# Following a minibinder across the surface of a DinB family protein

The target is a DinB family protein from an Armatimonadota bacterium, possibly a single domain of it. The binding site combines a helical surface with neighbouring loops and a strand residue.

Target sequence: MPMHADLEPHWLQAESLKADLLARVTSMPEDVRRTPPKSGEWSPLQVLSHLLVAERFVTGFASAKSDSKERRANPVVIGLLCRVLRAGIPLPAPEVMAPGLTPVSLETLAADWNQEREKLRNTLAQHSPDEPFGLHPIFGVVTTRQTAGMLAAHMVYHVKRFPKAAR

The starting design is an 82-residue minibinder: SKKEEKALAAALLAKVIAKLYSYFLYTNLSKEEKKEKIAKVKKVLKEVEEEQKKYPDNEQIKSILRWGKIMLKKMEEDLAES

A model of the two together, with the target as the first chain:
């Protein structure tokens, strides 16, 4: 399904970076995939699990045109966020991963992520770039353009900070 | 205080995300597993609701609650289709 031209660069970047991360983890021994490089950091599979779940949340946002009382996200704040993410500047987010969850296999993650990307593509393609797309719990109501931009920036952030195999 | 409310909102969001994460990571939950995880999300959202009553003008807590209810609705729809 064709994506609006304004969204497509963000989408193609997100797809390219997904392929890159999957290739990197595929090249790792199984024990490396599951091992945090340092105490308090995420393992490669935990990073991929976080990315999959974050995208499932984005698909879940899209059932709303906003309730009439939700504030629109500030576009200056969203723009700054995306620049910070793309720069790889560390953000405090370690509490969003629940301790004790069993990570899924790379094979399961890859299959589930492919399916989720198809759902997300179709959902984004149903909306014009400037219309309200969904409700972000921190930033308020985000447009389709803002959502695609945040998706790509979030991918860039995690690629830049991705654990190296030799840790 | 405003600083204390920001910290509370961050903690509430983290709790909601943790319970949602445990549902949305797995593709093949049984009907019973779905029910258990939905009950846990409902319990956390009730906690968010009680905190919102203490801070009725806090926009962050309101947003967390509305977002959490949207995600809960999606979980319940998924269960009903199981």
């Amino acid at each position: 399904m064709p994506m609006h031209a304004d969204l497509e660069p963000h989408w193609l970047q997100a797809e390219s970076l997904k392929a890159d991360l999957l290739a990197r983890v595929t090249s790792m021994p199984e024990d490396v995939r599951r091992t945090p490089p340092k105490s308090g950091e995420w393992s490669p599979l935990q990073v991929l699990s976080h990315l999959l779940v974050a995208e499932r949340f984005v698909t879940g946002f899209a059932s709303a045109k906003s309730d009439s009382k939700e504030r629109r996200a500030n576009p200056v704040v969203i723009g700054l966020l995306c620049r910070v993410l793309r720069a790889g500047i560390p953000l405090p987010a370690p509490e969003v991963m629940a301790p004790g969850l069993t990570p899924v296999s790379l094979e399961t993650l890859a299959a589930d992520w492919n399916q989720e990307r198809e759902k997300l593509r179709n959902t984004l393609a149903q909306h014009s770039p400037d219309e309200p797309f969904g409700l972000h719990p921190i930033f308020g109501v985000v447009t389709t353009r803002q959502t695609a931009g945040m998706l790509a920036a979030h991918m860039v952030y995690h690629v830049k900070r991705f654990p190296k195999a030799a840790r | 205080s405003k600083k204390e409310e920001k910290a509370l909102a961050a903690a509430l969001l983290a709790k909601v995300i943790a319970k949602l994460y445990s549902y949305f990571l797995y593709t093949n939950l049984s009907k019973e597993e779905k029910k258990e995880k939905i009950a846990k999300v409902k319990k956390v959202l009730k906690e968010v609701e009680e905190e919102q009553k203490k801070y009725p003008d806090n926009e962050q807590i309101k947003s967390i609650l509305r977002w959490g209810k949207i995600m809960l609705k999606k979980m319940e729809e998924d269960l009903a289709e199981s």

The binder's first helix, the following loop and its third helix face a site that includes target V53, R56, F57, F61, E70, D112, L135 and P137. Each round mutates the best design so far, called the reference. All structures and binding effects here, however plausible, are computed rather than measured.

## Round 1

The binder changes K to L at position 3, A to V at 18 and W to F at 67. This variant is predicted to associate less readily than the starting design, which remains the reference. L3 has no steady target contact, and V18 gains one with target V96. The smaller ring at 67 keeps target F61 and P137 but loses F57 and L135, while binder S63 loses its hydrogen bond to the P137 backbone. These losses may outweigh the gain.

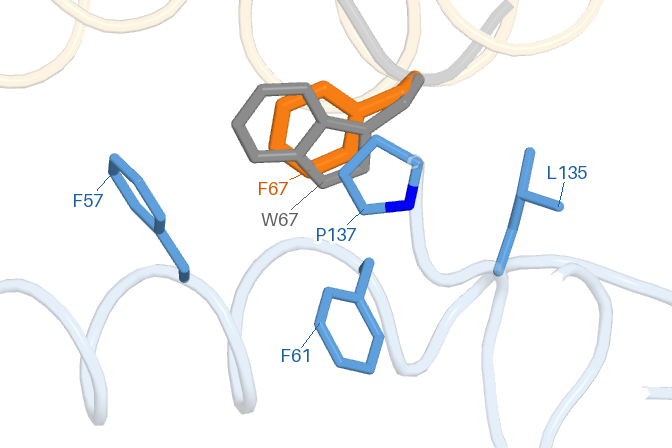
W to F at 67 beside target F57, F61, L135 and P137, with the old side chain gray, the new one orange and target residues blue. Throughout, dashed lines are the polar contacts of just the one model drawn; the discussion ignores those that don't recur across predictions.

## Round 2

With A to K at position 10, S to T at 63 and W to F at 67, the binder is predicted to bind much more tightly and becomes the reference. K10 has no steady target contact. T63 trades hydrogen bonds to the backbone of target H136 and P137 for packing against L135 and P137. F67 again loses target F57 and L135, but binder I70 now reaches L135 and binder M71 reaches F61. Binder Y26 lets go of target T102 and V104. Threonine's extra methyl may complement the smaller ring, though no mutation is isolated.

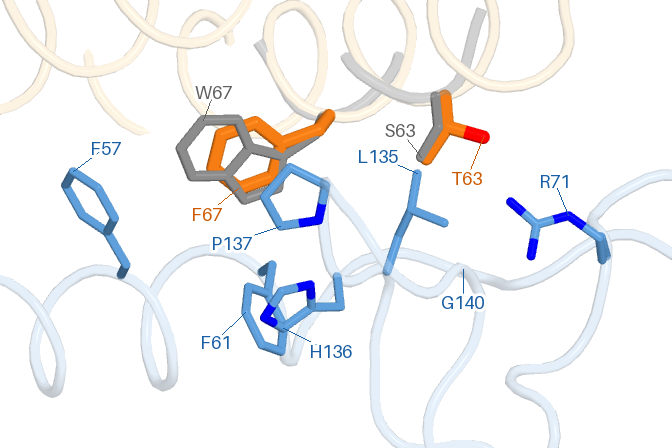
S to T at 63 and W to F at 67, near target F61, L135, H136 and P137.

## Round 3

Next come Y to M at position 21 and R to Y at 66. The predicted outcome is a large loss of affinity, so neither is kept. No reliable binding arrangement emerges. In the reference, Y21 hydrogen-bonds to target H50 and R66 forms a salt bridge with target E70, whose charge tyrosine cannot balance.

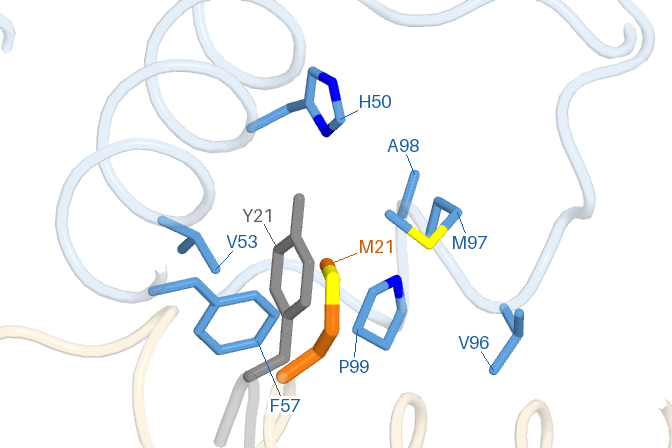
Y to M at 21, near target H50, V53 and M97.

## Round 4

As a result of I to L at position 17, L to K at 20 and M to N at 71, much of the predicted affinity is lost, and the reference stands. The variant cannot be placed with confidence. All three original residues touch target F57, so lysine and asparagine plausibly bring unwelcome polarity to a hydrophobic patch.

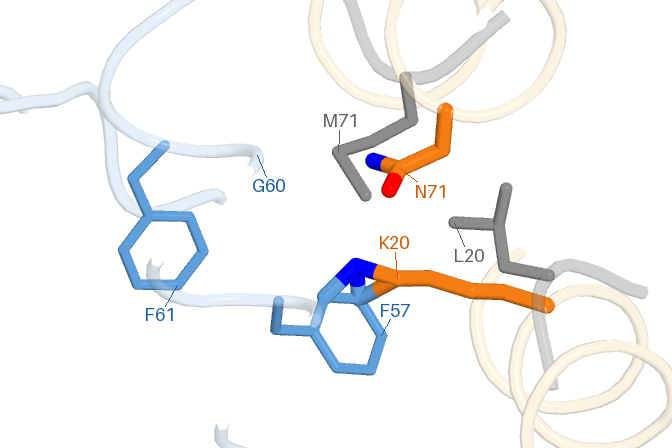
M to N at 71 and L to K at 20, beside target F57, G60 and F61.

## Round 5

In the variant with Y to I at position 21, F to A at 24 and I to M at 70, the modelled interaction is greatly weakened, and the set is dropped. Its placement is uncertain. Alanine removes a ring that lay against target R56 and F57, but the other mutations also alter residues touching the target.

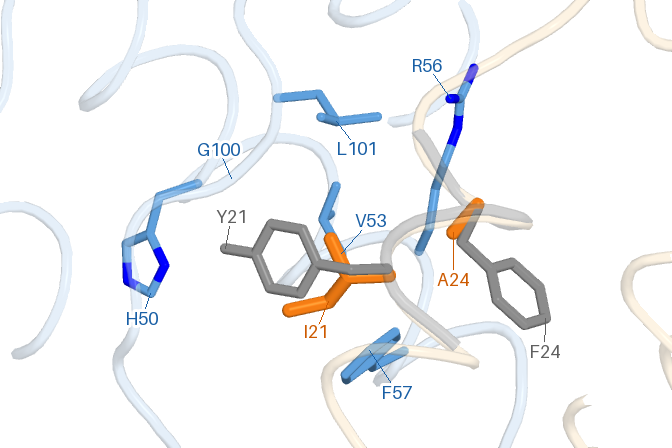
Y to I at 21 and F to A at 24, overlaid on the reference pose near target H50, V53, R56 and F57.

## Round 6

Changing L to A at position 25, T to P at 27 and T to S at 63 is expected to make the binder far less potent, so the reference stays. A25 keeps only target L101. P27 rests against target V104 and T108 but lacks the hydroxyl and backbone NH of threonine, and the hydrogen bonds to target R56 and D112 disappear. S63 merely grazes target L135 and P137, and binder R66 loses its salt bridge.

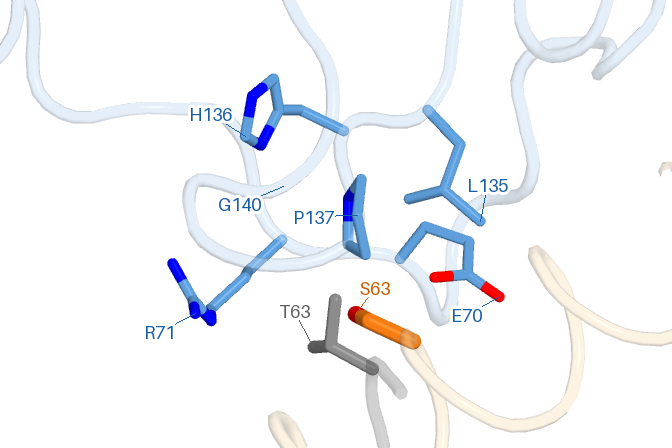
T to S at 63, near target E70, L135 and P137.

## Round 7

The variant with L to W at position 13, R to Q at 66 and K to E at 74 is predicted to associate far less readily and is discarded. No dependable complex is found. Tryptophan may crowd target P137 and I138, where leucine fitted, and glutamine cannot form the salt bridge to target E70.

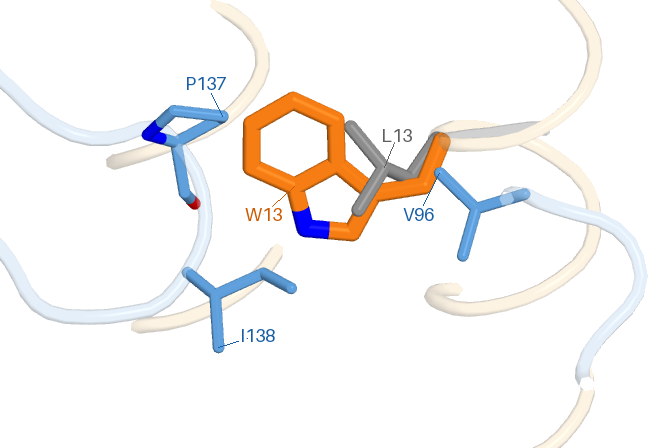
L to W at 13, overlaid on the reference pose beside target V96, P137 and I138.

## Round 8

With F to E at position 24, T to N at 27 and R to A at 66, the binder appears much weaker in the prediction, leaving the reference unchanged. N27 keeps the hydrogen bonds to target R56 and D112. E24 still touches target R56 and F57, but a carboxylate is probably a poor partner for the F57 ring. A66 gives up the salt bridge.

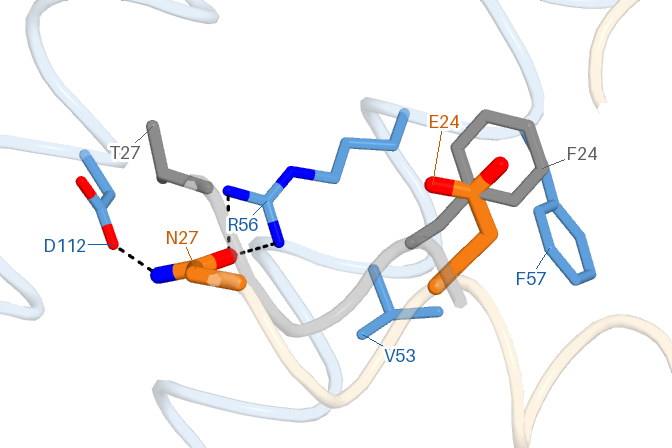
F to E at 24 and T to N at 27, with target V53, R56, F57 and D112.

## Round 9

For F to Y at position 24 and F to L at 67, the predicted outcome is a steep drop in affinity, and both are rejected. The binder's position is unresolved. Even these conservative swaps may disturb a close fit, by adding a hydroxyl near target R56 or removing the ring against target F61 and P137.

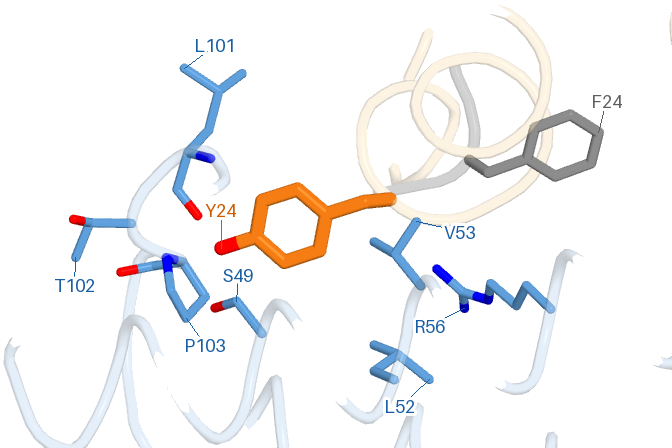
F to Y at 24, overlaid on the reference pose near target V53, R56 and L101.

## Round 10

Following I to L at position 64 and R to W at 66, computed affinity falls sharply, and the reference holds. There is no trustworthy pose to inspect. Binder I64 only brushed target P137, so a bulky, neutral ring beside target E70 is the likelier culprit, though a change in the binder's own packing is possible.

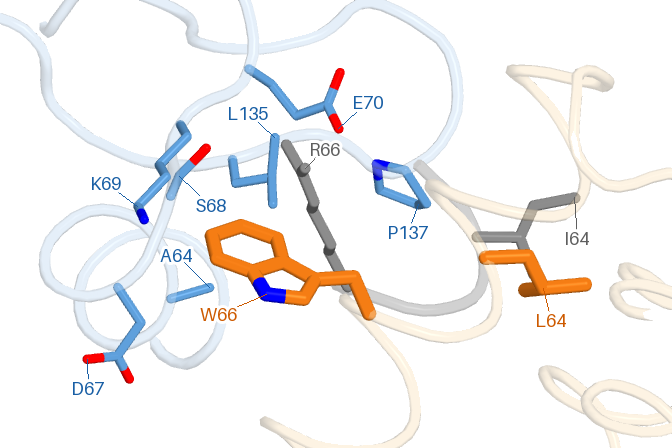
R to W at 66 and I to L at 64, near target E70, L135 and P137.

## Round 11

With A to Q at position 14, F to K at 24 and R to H at 66, the modelled interaction is much weaker, and the variant is set aside. Q14, like alanine, just skims target V96. K24 retains its contacts but puts a positive charge near target R56. H66 hydrogen-bonds to target E70, perhaps a poor substitute for the salt bridge.

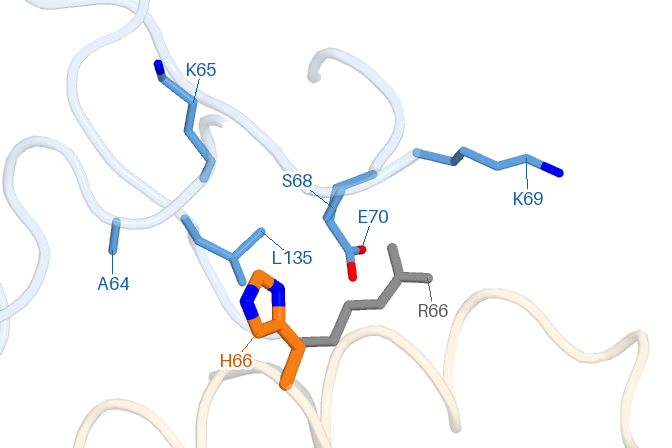
R to H at 66, near target E70 and L135.

## Round 12

Changing Q to E at position 60, T to S at 63 and I to F at 70 is predicted to leave the binder far less potent, so nothing carries forward. The docking is unreliable. Serine lacks the methyl that may help cover target L135 and P137, and phenylalanine may be too large beside target A64.

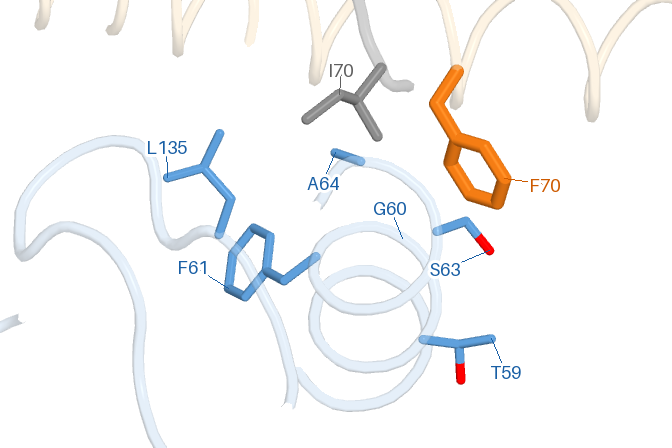
I to F at 70, near target G60, A64 and L135.

## Round 13

The variant with L to A at position 25 and T to S at 27 is predicted to associate more readily and becomes the reference. A25 loses leucine's packing against target V53 and L101 and its backbone hydrogen bond to R56, while binder Y21 gains target A98. S27 preserves the hydrogen bonds to target R56 and D112. The contacts hardly explain the gain, but they suggest that round 6 suffered from its mutations at 27 or 63.

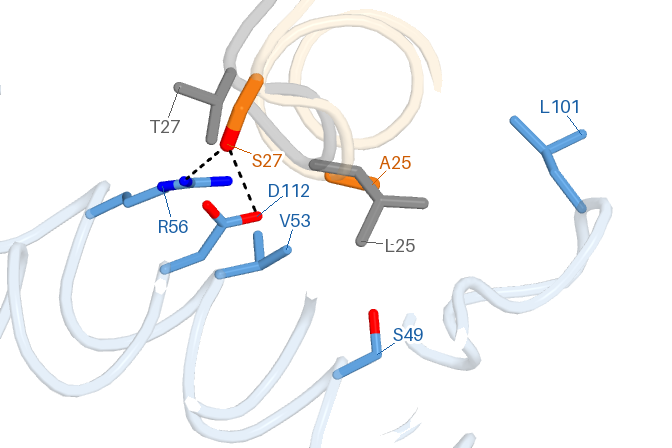
L to A at 25 and T to S at 27, with target V53, R56, L101 and D112.

## Round 14

With S to W at position 27 and R to H at 66, predicted binding is far looser, and both are dropped. The binder shifts on the target. W27 lies against target S49 instead of hydrogen-bonding to R56 and D112, and H66 has no lasting contact. Both polar anchors are gone, and the third helix loses packing on target G60 and L135.

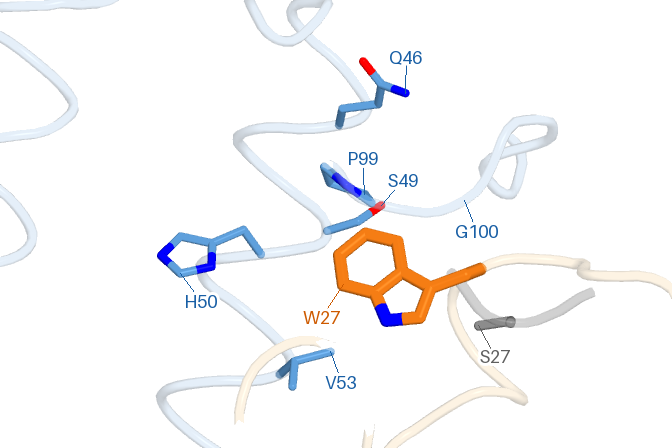
S to W at 27 near target S49, H50 and V53, with the earlier binder overlaid on the variant's pose.

## Round 15

The mutations are A to N at position 14, A to K at 25 and K to Y at 74. The predicted outcome is a major loss of affinity, so the reference is retained. No convincing pose results. K25 may bring a like charge close to target R56, and Y74 replaces a lysine that touched target G60 and hydrogen-bonded to target S63.

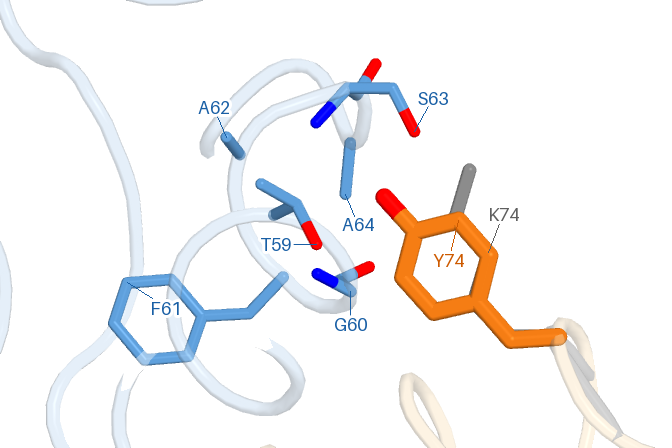
K to Y at 74, overlaid on the reference pose near target G60 and S63.

## Round 16

As a result of K to L at position 3, Y to T at 21 and Y to Q at 26, predicted affinity is gained, and this variant becomes the reference. L3 has no steady target contact. T21 keeps target V53 but gives up tyrosine's contacts with H50, M97, A98 and P99. Q26 touches target L101 as tyrosine did, and binder A25 joins it there. The contacts leave the gain unexplained, but tyrosine at 21 is evidently dispensable.

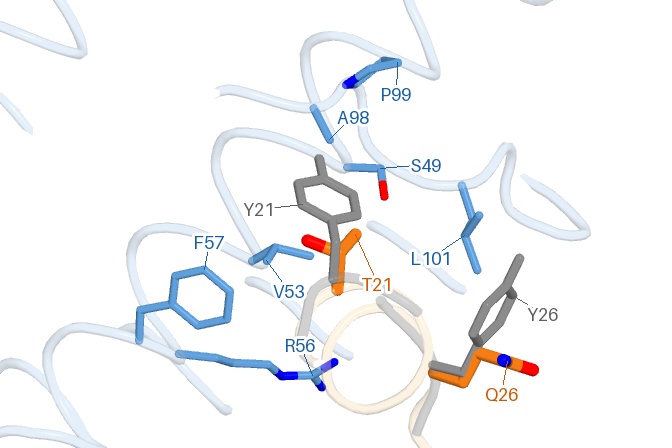
Y to T at 21 and Y to Q at 26, near target V53, P99 and L101.

## What the target wants

The best design combines the mutations of rounds 2, 13 and 16. It has a confidently modelled interface and is predicted to bind far better than the start.

Final sequence: SKLEEKALAKALLAKVIAKLTSYFAQSNLSKEEKKEKIAKVKKVLKEVEEEQKKYPDNEQIKTILRFGKIMLKKMEEDLAES

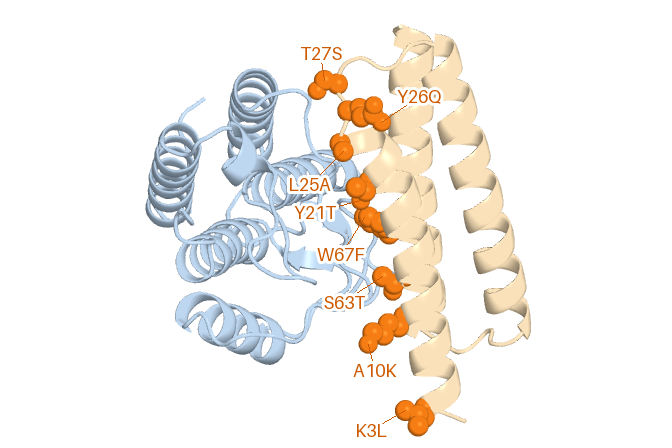
The final complex, with the target pale blue, the binder pale orange and side chains differing from the start as orange spheres.

The predictions favor hydrophobic coverage of target F57 and F61 by binder I17, L20, F24, F67 and M71, and of target L135 and P137 by binder L13, T63, F67 and I70. Alongside this, they favor a small hydrogen-bonding residue at binder position 27 for target R56 and D112, and arginine at 66 for target E70. Smaller side chains can serve at binder positions 21 and 25.

They argue against replacing binder F24 or R66, putting polar groups against target F57, using proline or tryptophan at binder position 27, and introducing large rings at 13, 70 or 74. Because every round combines mutations, these preferences remain inferences.